# Shaping a minibinder against a kinesin light chain

A methionine flanked by leucines and valines marks this helical site on the kinesin light chain of Triparma laevis f. longispina, with charged residues around its edges. The target sequence may represent just one domain of the protein. Nothing was measured experimentally: all structures and binding effects are computational predictions.

Target sequence: MMSCSCRGELIEKLRELVKRMERVLGEENVVTLDTLNDLGVQLKDNGEYEEVIKVHERCLAGRVKVLGEDHKDTLASMNKLGLAYKILRNYEKALEYYERALEDKERVLGRRTLVRSQI

Starting binder, 69 residues: DDDDDDDDDDEKKEIVHLKSPTDVVEAAEVVLERIEILKELGGKKEVKDGKRFLRMLRKRFQKLSKPSQ

Structure prediction before any mutation:
Amino acid sequence: MMSCSCRGELIEKLRELVKRMERVLGEENVVTLDTLNDLGVQLKDNGEYEEVIKVHERCLAGRVKVLGEDHKDTLASMNKLGLAYKILRNYEKALEYYERALEDKERVLGRRTLVRSQI
Amino acid sequence: DDDDDDDDDDEKKEIVHLKSPTDVVEAAEVVLERIEILKELGGKKEVKDGKRFLRMLRKRFQKLSKPSQ
């Protein structure tokens, strides 16, 4: 199990790895984005919510382009941002991300429901 | 969606900017570093995803290393 000092070293490793990945693979590469997500998880567990927001906003933007708005990982990024903004008491931004994720989820579910109800 | 698996457009978009074998080796290095971190964290699913991407990089390397064959 990771200690606090080990988590700090891991966070620094991930920051540098993300920067190298951005240079080598590009900012919108799926591996770069997944590594950004790894960094965001460690930052969240370390309580650094302002940086969590920065990391997951970059991750969300790339995931929308690579995976699409409706993809489960894209929706997860929106919910993580909603939570982080809520913790920082930016309730307007928190609501924007939660509503966006809800609308996208309802579009997918409504598509299934619409097909069934018409038959 | 046939089961050929050799021409996923999203995968090619992910690596199209890697235009030399050296670029592909640098990409493989950063992917391997992430895989080692994920193994330490117990992220088995993420390790599998990274290994799949590494296989795609190996195919790219082979393609770039044999242009006239």

The binder's second helix lay across target Met21 and its neighbors, while the first reached the loop around target Asn29. Each variant was built on, and compared with, the best design at that point, called the parent sequence. All swaps are in the binder.

## The central helix and its neighbors

The first variant combined D6E/E33T/R34Y. Binder Asp6 had no steady contact, while Glu33 touched target Leu17 and formed a salt bridge with Arg20. Binder Arg34 lay against target Met21 and Asp34, hydrogen-bonded to Thr35 and paired with Asp38. The combination was expected to weaken binding greatly. No reliable pose emerged; removing both charge pairs was a plausible cause.

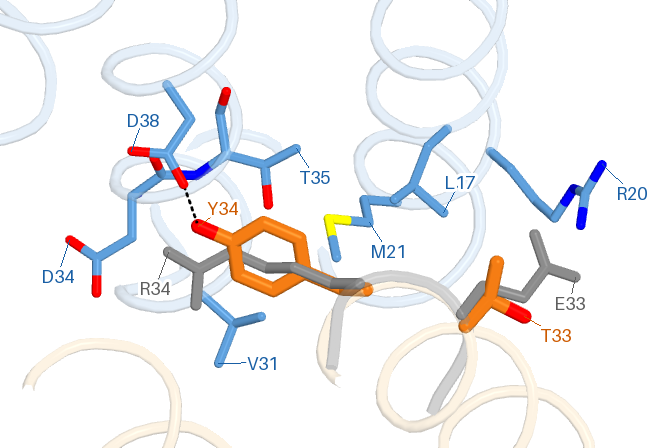
R34Y and E33T near target Arg20, Met21 and Asp38, with old side chains gray, new ones orange and target residues blue. Throughout, dashed lines are the polar contacts of just the one model drawn; the text follows the consensus of the predictions, so the two can differ.

H17E/A28M/R34Y replaced the same arginine, along with binder Ala28, which had no steady partner, and His17, which touched target Leu25 and hydrogen-bonded to its backbone. Carrying these swaps, the binder was predicted to bind worse than the parent sequence. Its placement was uncertain, leaving the three effects unresolved.

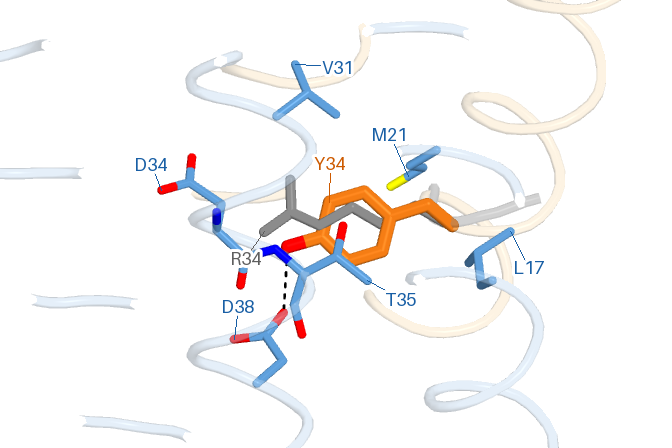
R34Y beside target Met21, Thr35 and Asp38.

In E14Q/D23P/L38F, the binder's original Glu14 had hydrogen-bonded to target Asn29 and the Val30 backbone. Binder Asp23 and Leu38 had only grazed target Val24 and Asp38, respectively. In our computational screen, the set left binding about unchanged. Gln14 kept most of the loop contacts and Phe38 settled against target Asp38, but binder Arg34 and Ile37 lost some packing. Gains and losses may have canceled.

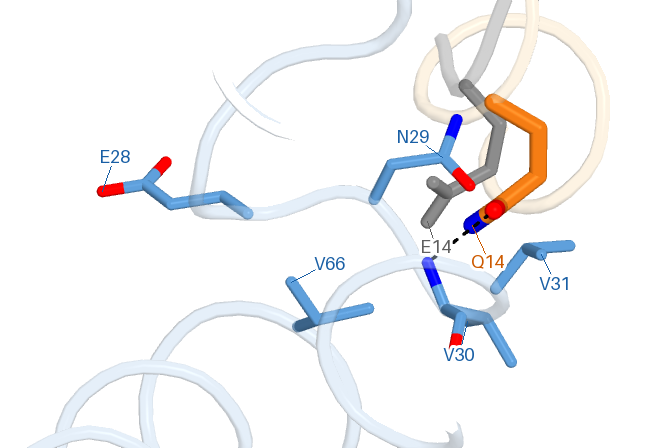
E14Q beside target Glu28, Asn29 and Val30.

A27L/V31D/R34H changed binder Ala27, which rested on target Leu25, binder Val31, which brushed target Met21 and Val31, and the arginine again. It was expected to weaken binding sharply, and gave no dependable pose. A carboxylate facing nonpolar residues, crowding at position 27 or the lost salt bridge could each have contributed.

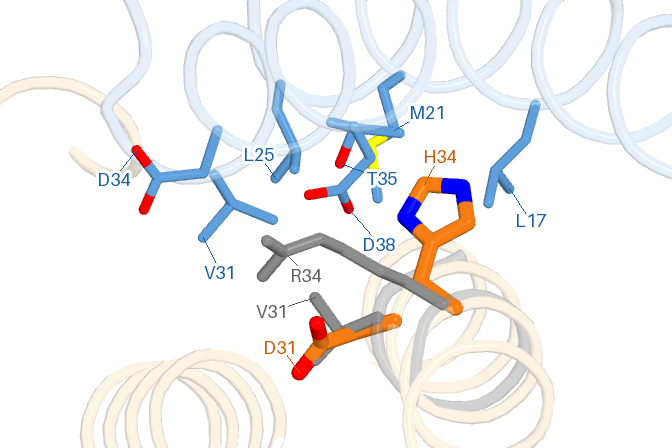
R34H and V31D, overlaid on the earlier design's pose, near target Met21, Val31 and Asp38.

R34Y was then made alone, removing the arginine that spanned target Met21, Thr35 and Asp38. With this swap, the binder was predicted to bind worse than the parent sequence. The pose was again uncertain, but the loss belonged to position 34, probably because a neutral ring could not replace the charge pair with target Asp38.

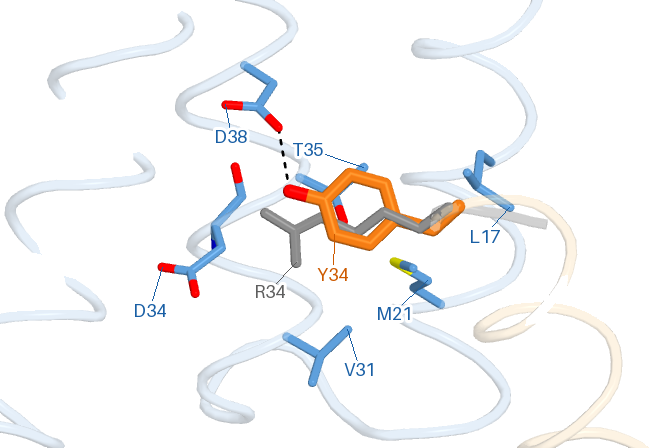
R34Y among target Leu17, Met21 and Asp38.

V30A shortened binder Val30, which had packed against target Leu17, Arg20, Met21 and Leu25. The computed binding stayed about the same, and the swap was not kept. Alanine still reached target Arg20 and Met21, while binder Glu29 gained a salt bridge to Arg20, perhaps offsetting the lost packing.

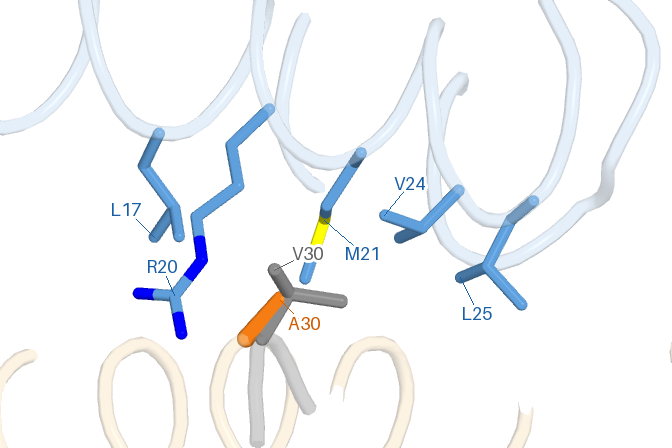
V30A facing target Leu17, Arg20, Met21 and Leu25.

## The acidic patch and the asparagine loop

D49K reversed the charge of binder Asp49, a third-helix residue with no steady target contact. It was expected to improve binding, and joined the parent sequence. Lys49 formed a salt bridge with target Asp34, so a positive charge appeared to suit this acidic patch, even though binder Glu46 now also sat near that aspartate.

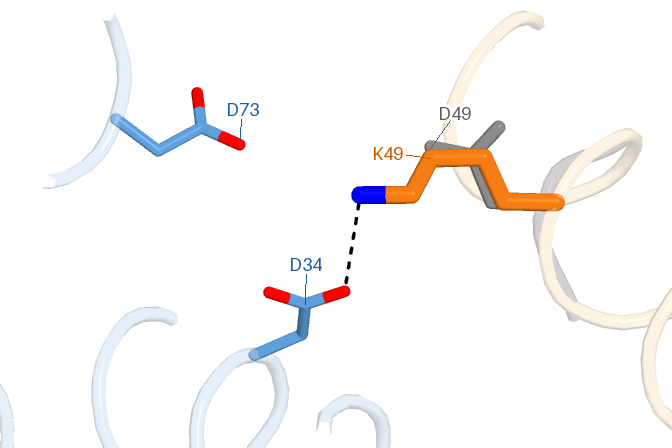
D49K near target Asp34 and Asp73.

E14Q came next, by itself. In this parent sequence, binder Glu14 made a backbone hydrogen bond with target Asn29 and touched Val30. Carrying glutamine, the binder was predicted to bind better, and the swap was retained. Gln14 added packing against target Asn29 and a hydrogen bond to the Val30 backbone. An amide can donate hydrogen bonds as well as accept them, and carries no charge to repel target Glu28, which may explain the gain.

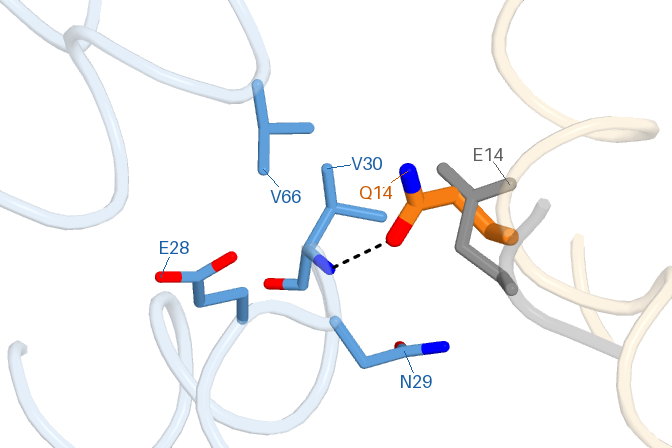
E14Q at the loop containing target Glu28 and Asn29.

## The methionine patch and its borders

R34Y was revisited with Lys49 and Gln14 in place, binder Arg34 still holding target Met21, Thr35 and Asp38. Our screen predicted weaker binding. The ring lay against target Leu17, Met21, Val31 and Thr35, and the tyrosine hydrogen-bonded to Asp38 and the Asp34 backbone. That broader packing apparently did not repay the lost salt bridge.

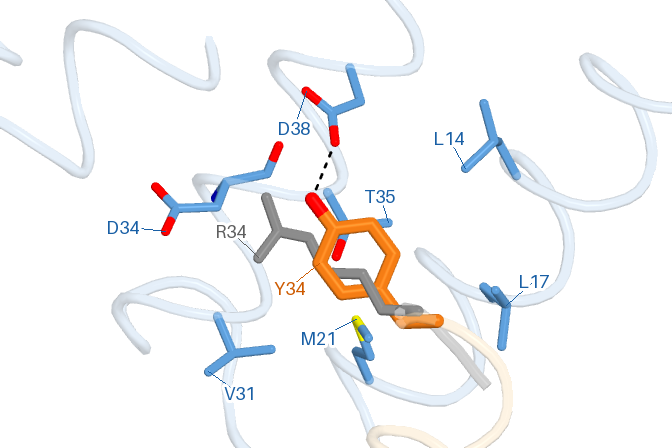
R34Y surrounded by target Leu17, Met21, Val31 and Asp38.

E26F/A27L/K49R altered binder Glu26, which lay on target Val24, Ala27, which skimmed Val24 and Leu25, and Lys49, by now paired with both Asp34 and Asp73. The set was expected to weaken binding severely, and no trustworthy pose was found. Arginine preserved the charge, so the added bulk at 26 and 27 was a reasonable but untested suspect.

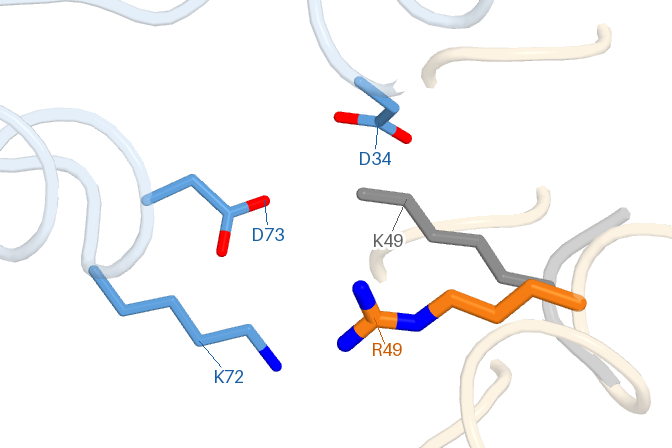
K49R near target Asp34, Lys72 and Asp73.

D10I/E11M/R34Y joined the tyrosine swap to changes at binder Asp10 and Glu11, neither of which had a steady contact. With all three, the binder was predicted to bind better, and this became the parent sequence. Ile10 packed against target Val66 and Leu67, and Met11 against target Val30, while Tyr34 sat much as before. Binder Asp7 gained a hydrogen bond to target His71, and His17 lost its bond to Leu25. Since R34Y alone had been unfavorable on the same parent, the new nonpolar contacts of the first helix probably supplied the gain, though the two swaps there were never separated.

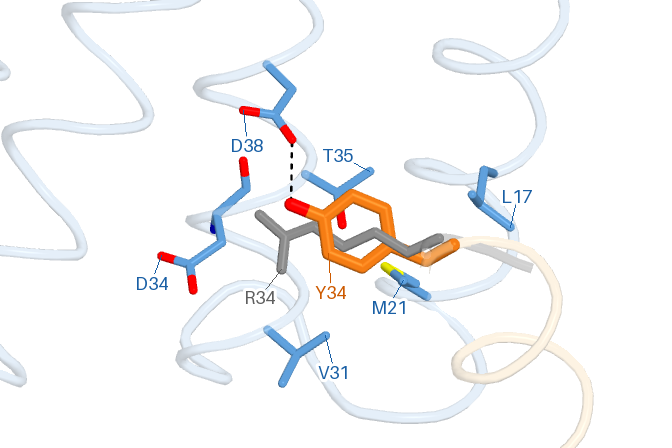
R34Y against target Met21, Val31, Asp34 and Asp38.

L18V trimmed a binder loop residue that had only brushed target Val24. Binding was computed to remain about level, so Leu18 stayed. Valine lightly touched target Val24 and Leu25, consistent with a peripheral position.

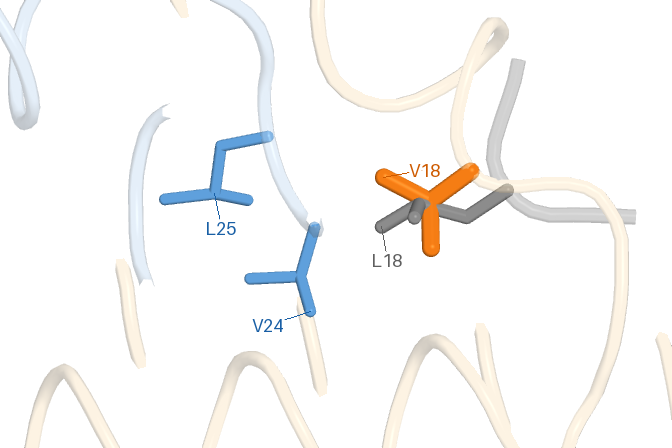
L18V beside target Val24 and Leu25.

## Around the first helix

D7N/Q14L/L38I changed binder Asp7, bonded to target His71 but close to Asp73, and Leu38, barely in reach of target Asp38. It also replaced Gln14, which hydrogen-bonded to target Asn29 and the backbones of Glu28 and Val30. The variant was expected to bind far more weakly, and could not be placed with confidence. Leucine's side chain cannot form hydrogen bonds, a likely but not isolated cause.

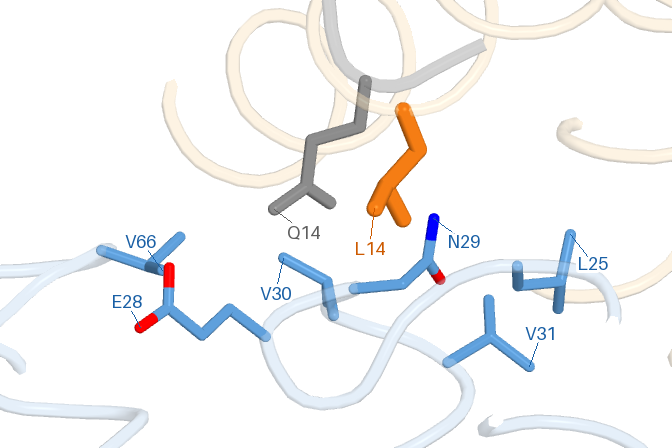
Q14L, overlaid on the earlier design's pose, near target Glu28, Asn29 and Val30.

D3W/Q14H/F53N replaced that glutamine, binder Asp3, which paired with target Lys72, and Phe53, which covered target Leu25 and Val31. Carrying these swaps, the binder was predicted to bind much worse. Trp3 found no steady partner, His14 kept the hydrogen bond to target Val30 but not those to Glu28 or Asn29, and Asn53 scarcely reached target Val31. The cost may have been spread across all three sites.

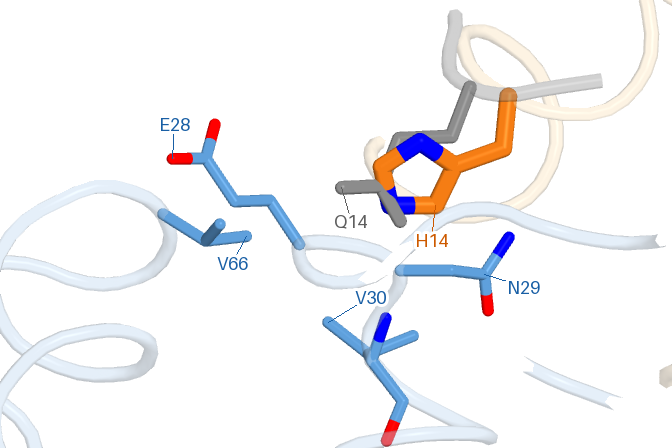
Q14H next to target Glu28, Asn29 and Val30.

Q14R/V31L/F53K again changed the loop-binding glutamine and the packed phenylalanine, plus binder Val31, in light contact with target Leu25 and Val31. Our screen predicted a large loss of binding, with no reliable pose. Lysine was probably a poor match for the nonpolar patch beneath Phe53, although the other swaps could also have been responsible.

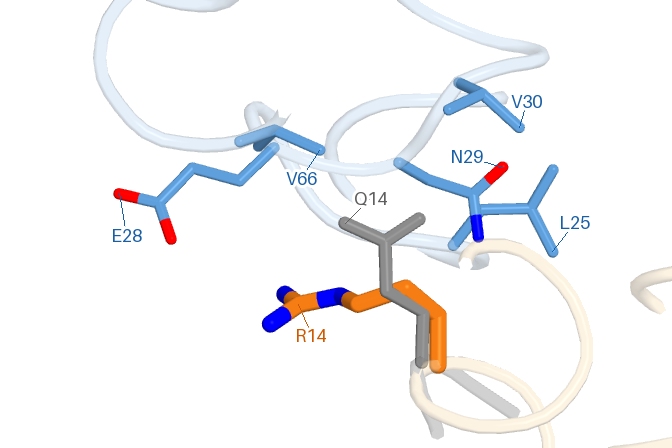
Q14R near target Glu28, Asn29 and Val30.

## Along the second helix

Y34N removed the binder ring that stretched from target Leu17 and Met21 to Val31 and Asp38. It was expected to weaken binding greatly. Asparagine still touched target Leu17 and Met21 and hydrogen-bonded to Thr35, but no longer reached Val31, Asp34 or Asp38. The position seemed to need a side chain long enough to span the nonpolar patch and meet its acidic edge.

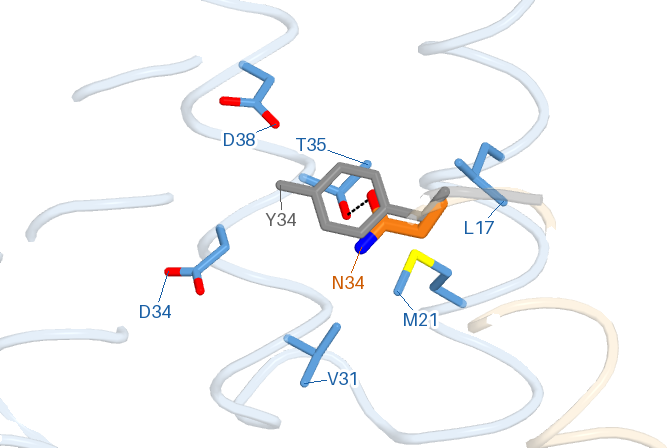
Y34N near target Leu17, Met21, Thr35 and Asp38.

D6E/I37V/K51Q changed binder Ile37, which packed against target Lys13 and Leu14, along with Asp6 and Lys51, neither in steady contact. With this set, the binder was predicted to bind better, and all three swaps were carried forward. Val37 only grazed the surface around target Leu10 and Leu14, and Glu6 and Gln51 made no steady contacts. Elsewhere, salt bridges appeared from binder Asp7 to target Lys72 and from binder Glu33 to target Lys13. The binder may have settled differently, but no single swap could be credited.

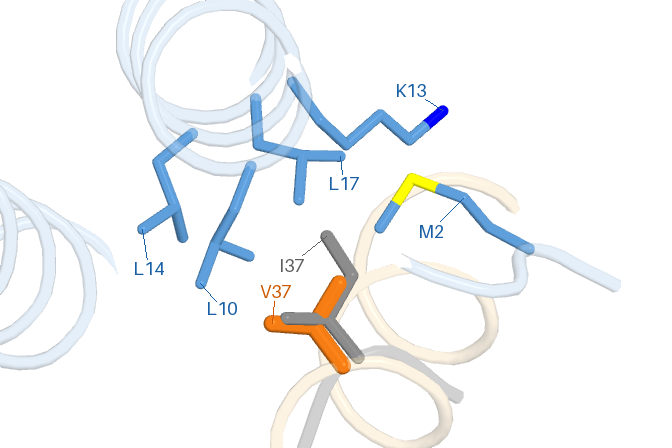
I37V near target Leu10, Lys13, Leu14 and Leu17.

D3E/L18I/V37Q altered three light binder contacts: Asp3 near target Lys72 and Arg112, Leu18 near Val24 and Leu25, and Val37 near Leu10 and Leu14. The computed binding was much weaker. Glu3 paired with target Lys72, but binder Asp7 lost that partner and binder Lys45 came close to it. Ile18 grazed target Leu25, and Gln37 packed only against Lys13. Charge repulsion and a polar group beside the leucines may both have mattered.

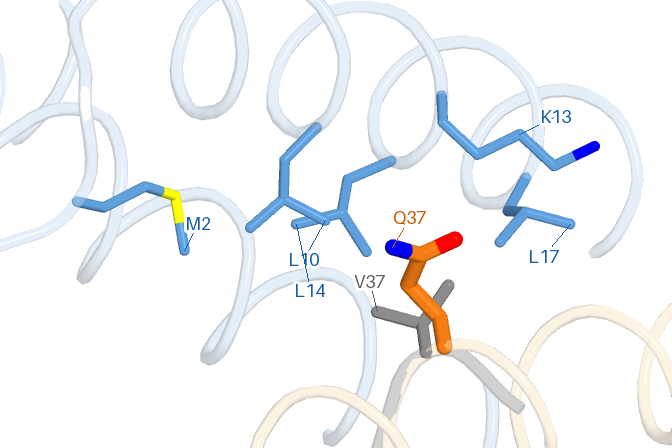
V37Q facing target Leu10, Lys13 and Leu14.

K39R exchanged binder Lys39, which had no steady contact, for another basic residue. It was expected to leave binding about as it was, and was not adopted. Arg39 likewise found no partner, as might be expected away from the interface.

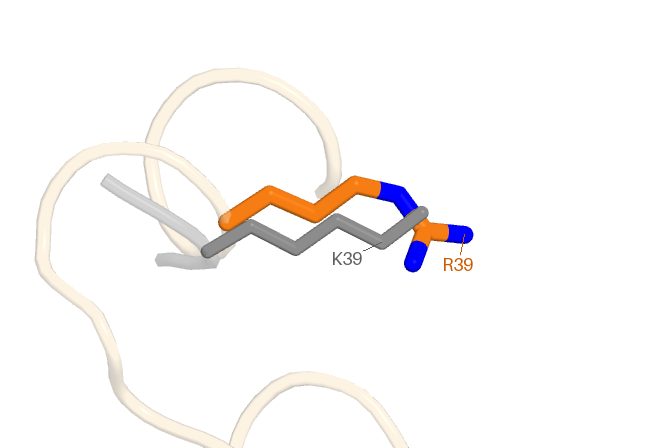
K39R, with no target residue close enough to be drawn.

## What the site asks of a binder

The best design carried D6E/D10I/E11M/E14Q/R34Y/I37V/D49K/K51Q. It was predicted to bind far better than the starting binder, with a confidently modelled interface.

Final sequence: DDDDDEDDDIMKKQIVHLKSPTDVVEAAEVVLEYIEVLKELGGKKEVKKGQRFLRMLRKRFQKLSKPSQ

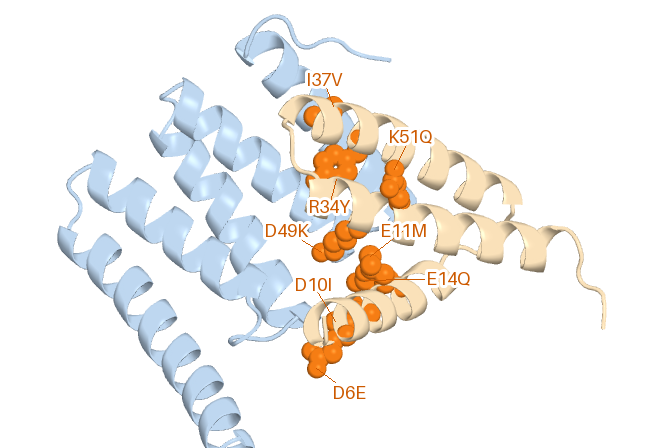
The final complex, with the target pale blue, the binder pale orange and side chains that differ from the start shown as orange spheres.

The predictions favored glutamine at binder position 14, hydrogen-bonding to the target's Glu28 to Val30 loop, and lysine at 49, pairing with target Asp34 and Asp73. Each helped as a single swap. At 34 they favored a long side chain crossing target Met21 to reach Asp38: arginine did better in direct comparisons, tyrosine succeeded alongside nonpolar residues at 10 and 11, and asparagine fell short.

Nonpolar support in the final model came from binder Met11 on target Val30, Ala27 on Leu25, Val30 on Met21, and Phe53 on Leu25 and Val31. Around the rim, acidic binder residues met basic target ones: Asp7 with Lys72, Glu26 with Arg23, and Glu33 with Lys13 and Arg20.

Conservative changes at binder positions 18, 30 and 39 made little predicted difference. Beyond shortening residue 34, the predictions discouraged bulk at 27, polar or charged residues at 31, 37 and 53, and leucine, histidine or arginine at 14, though the evidence for these came only from combined swaps.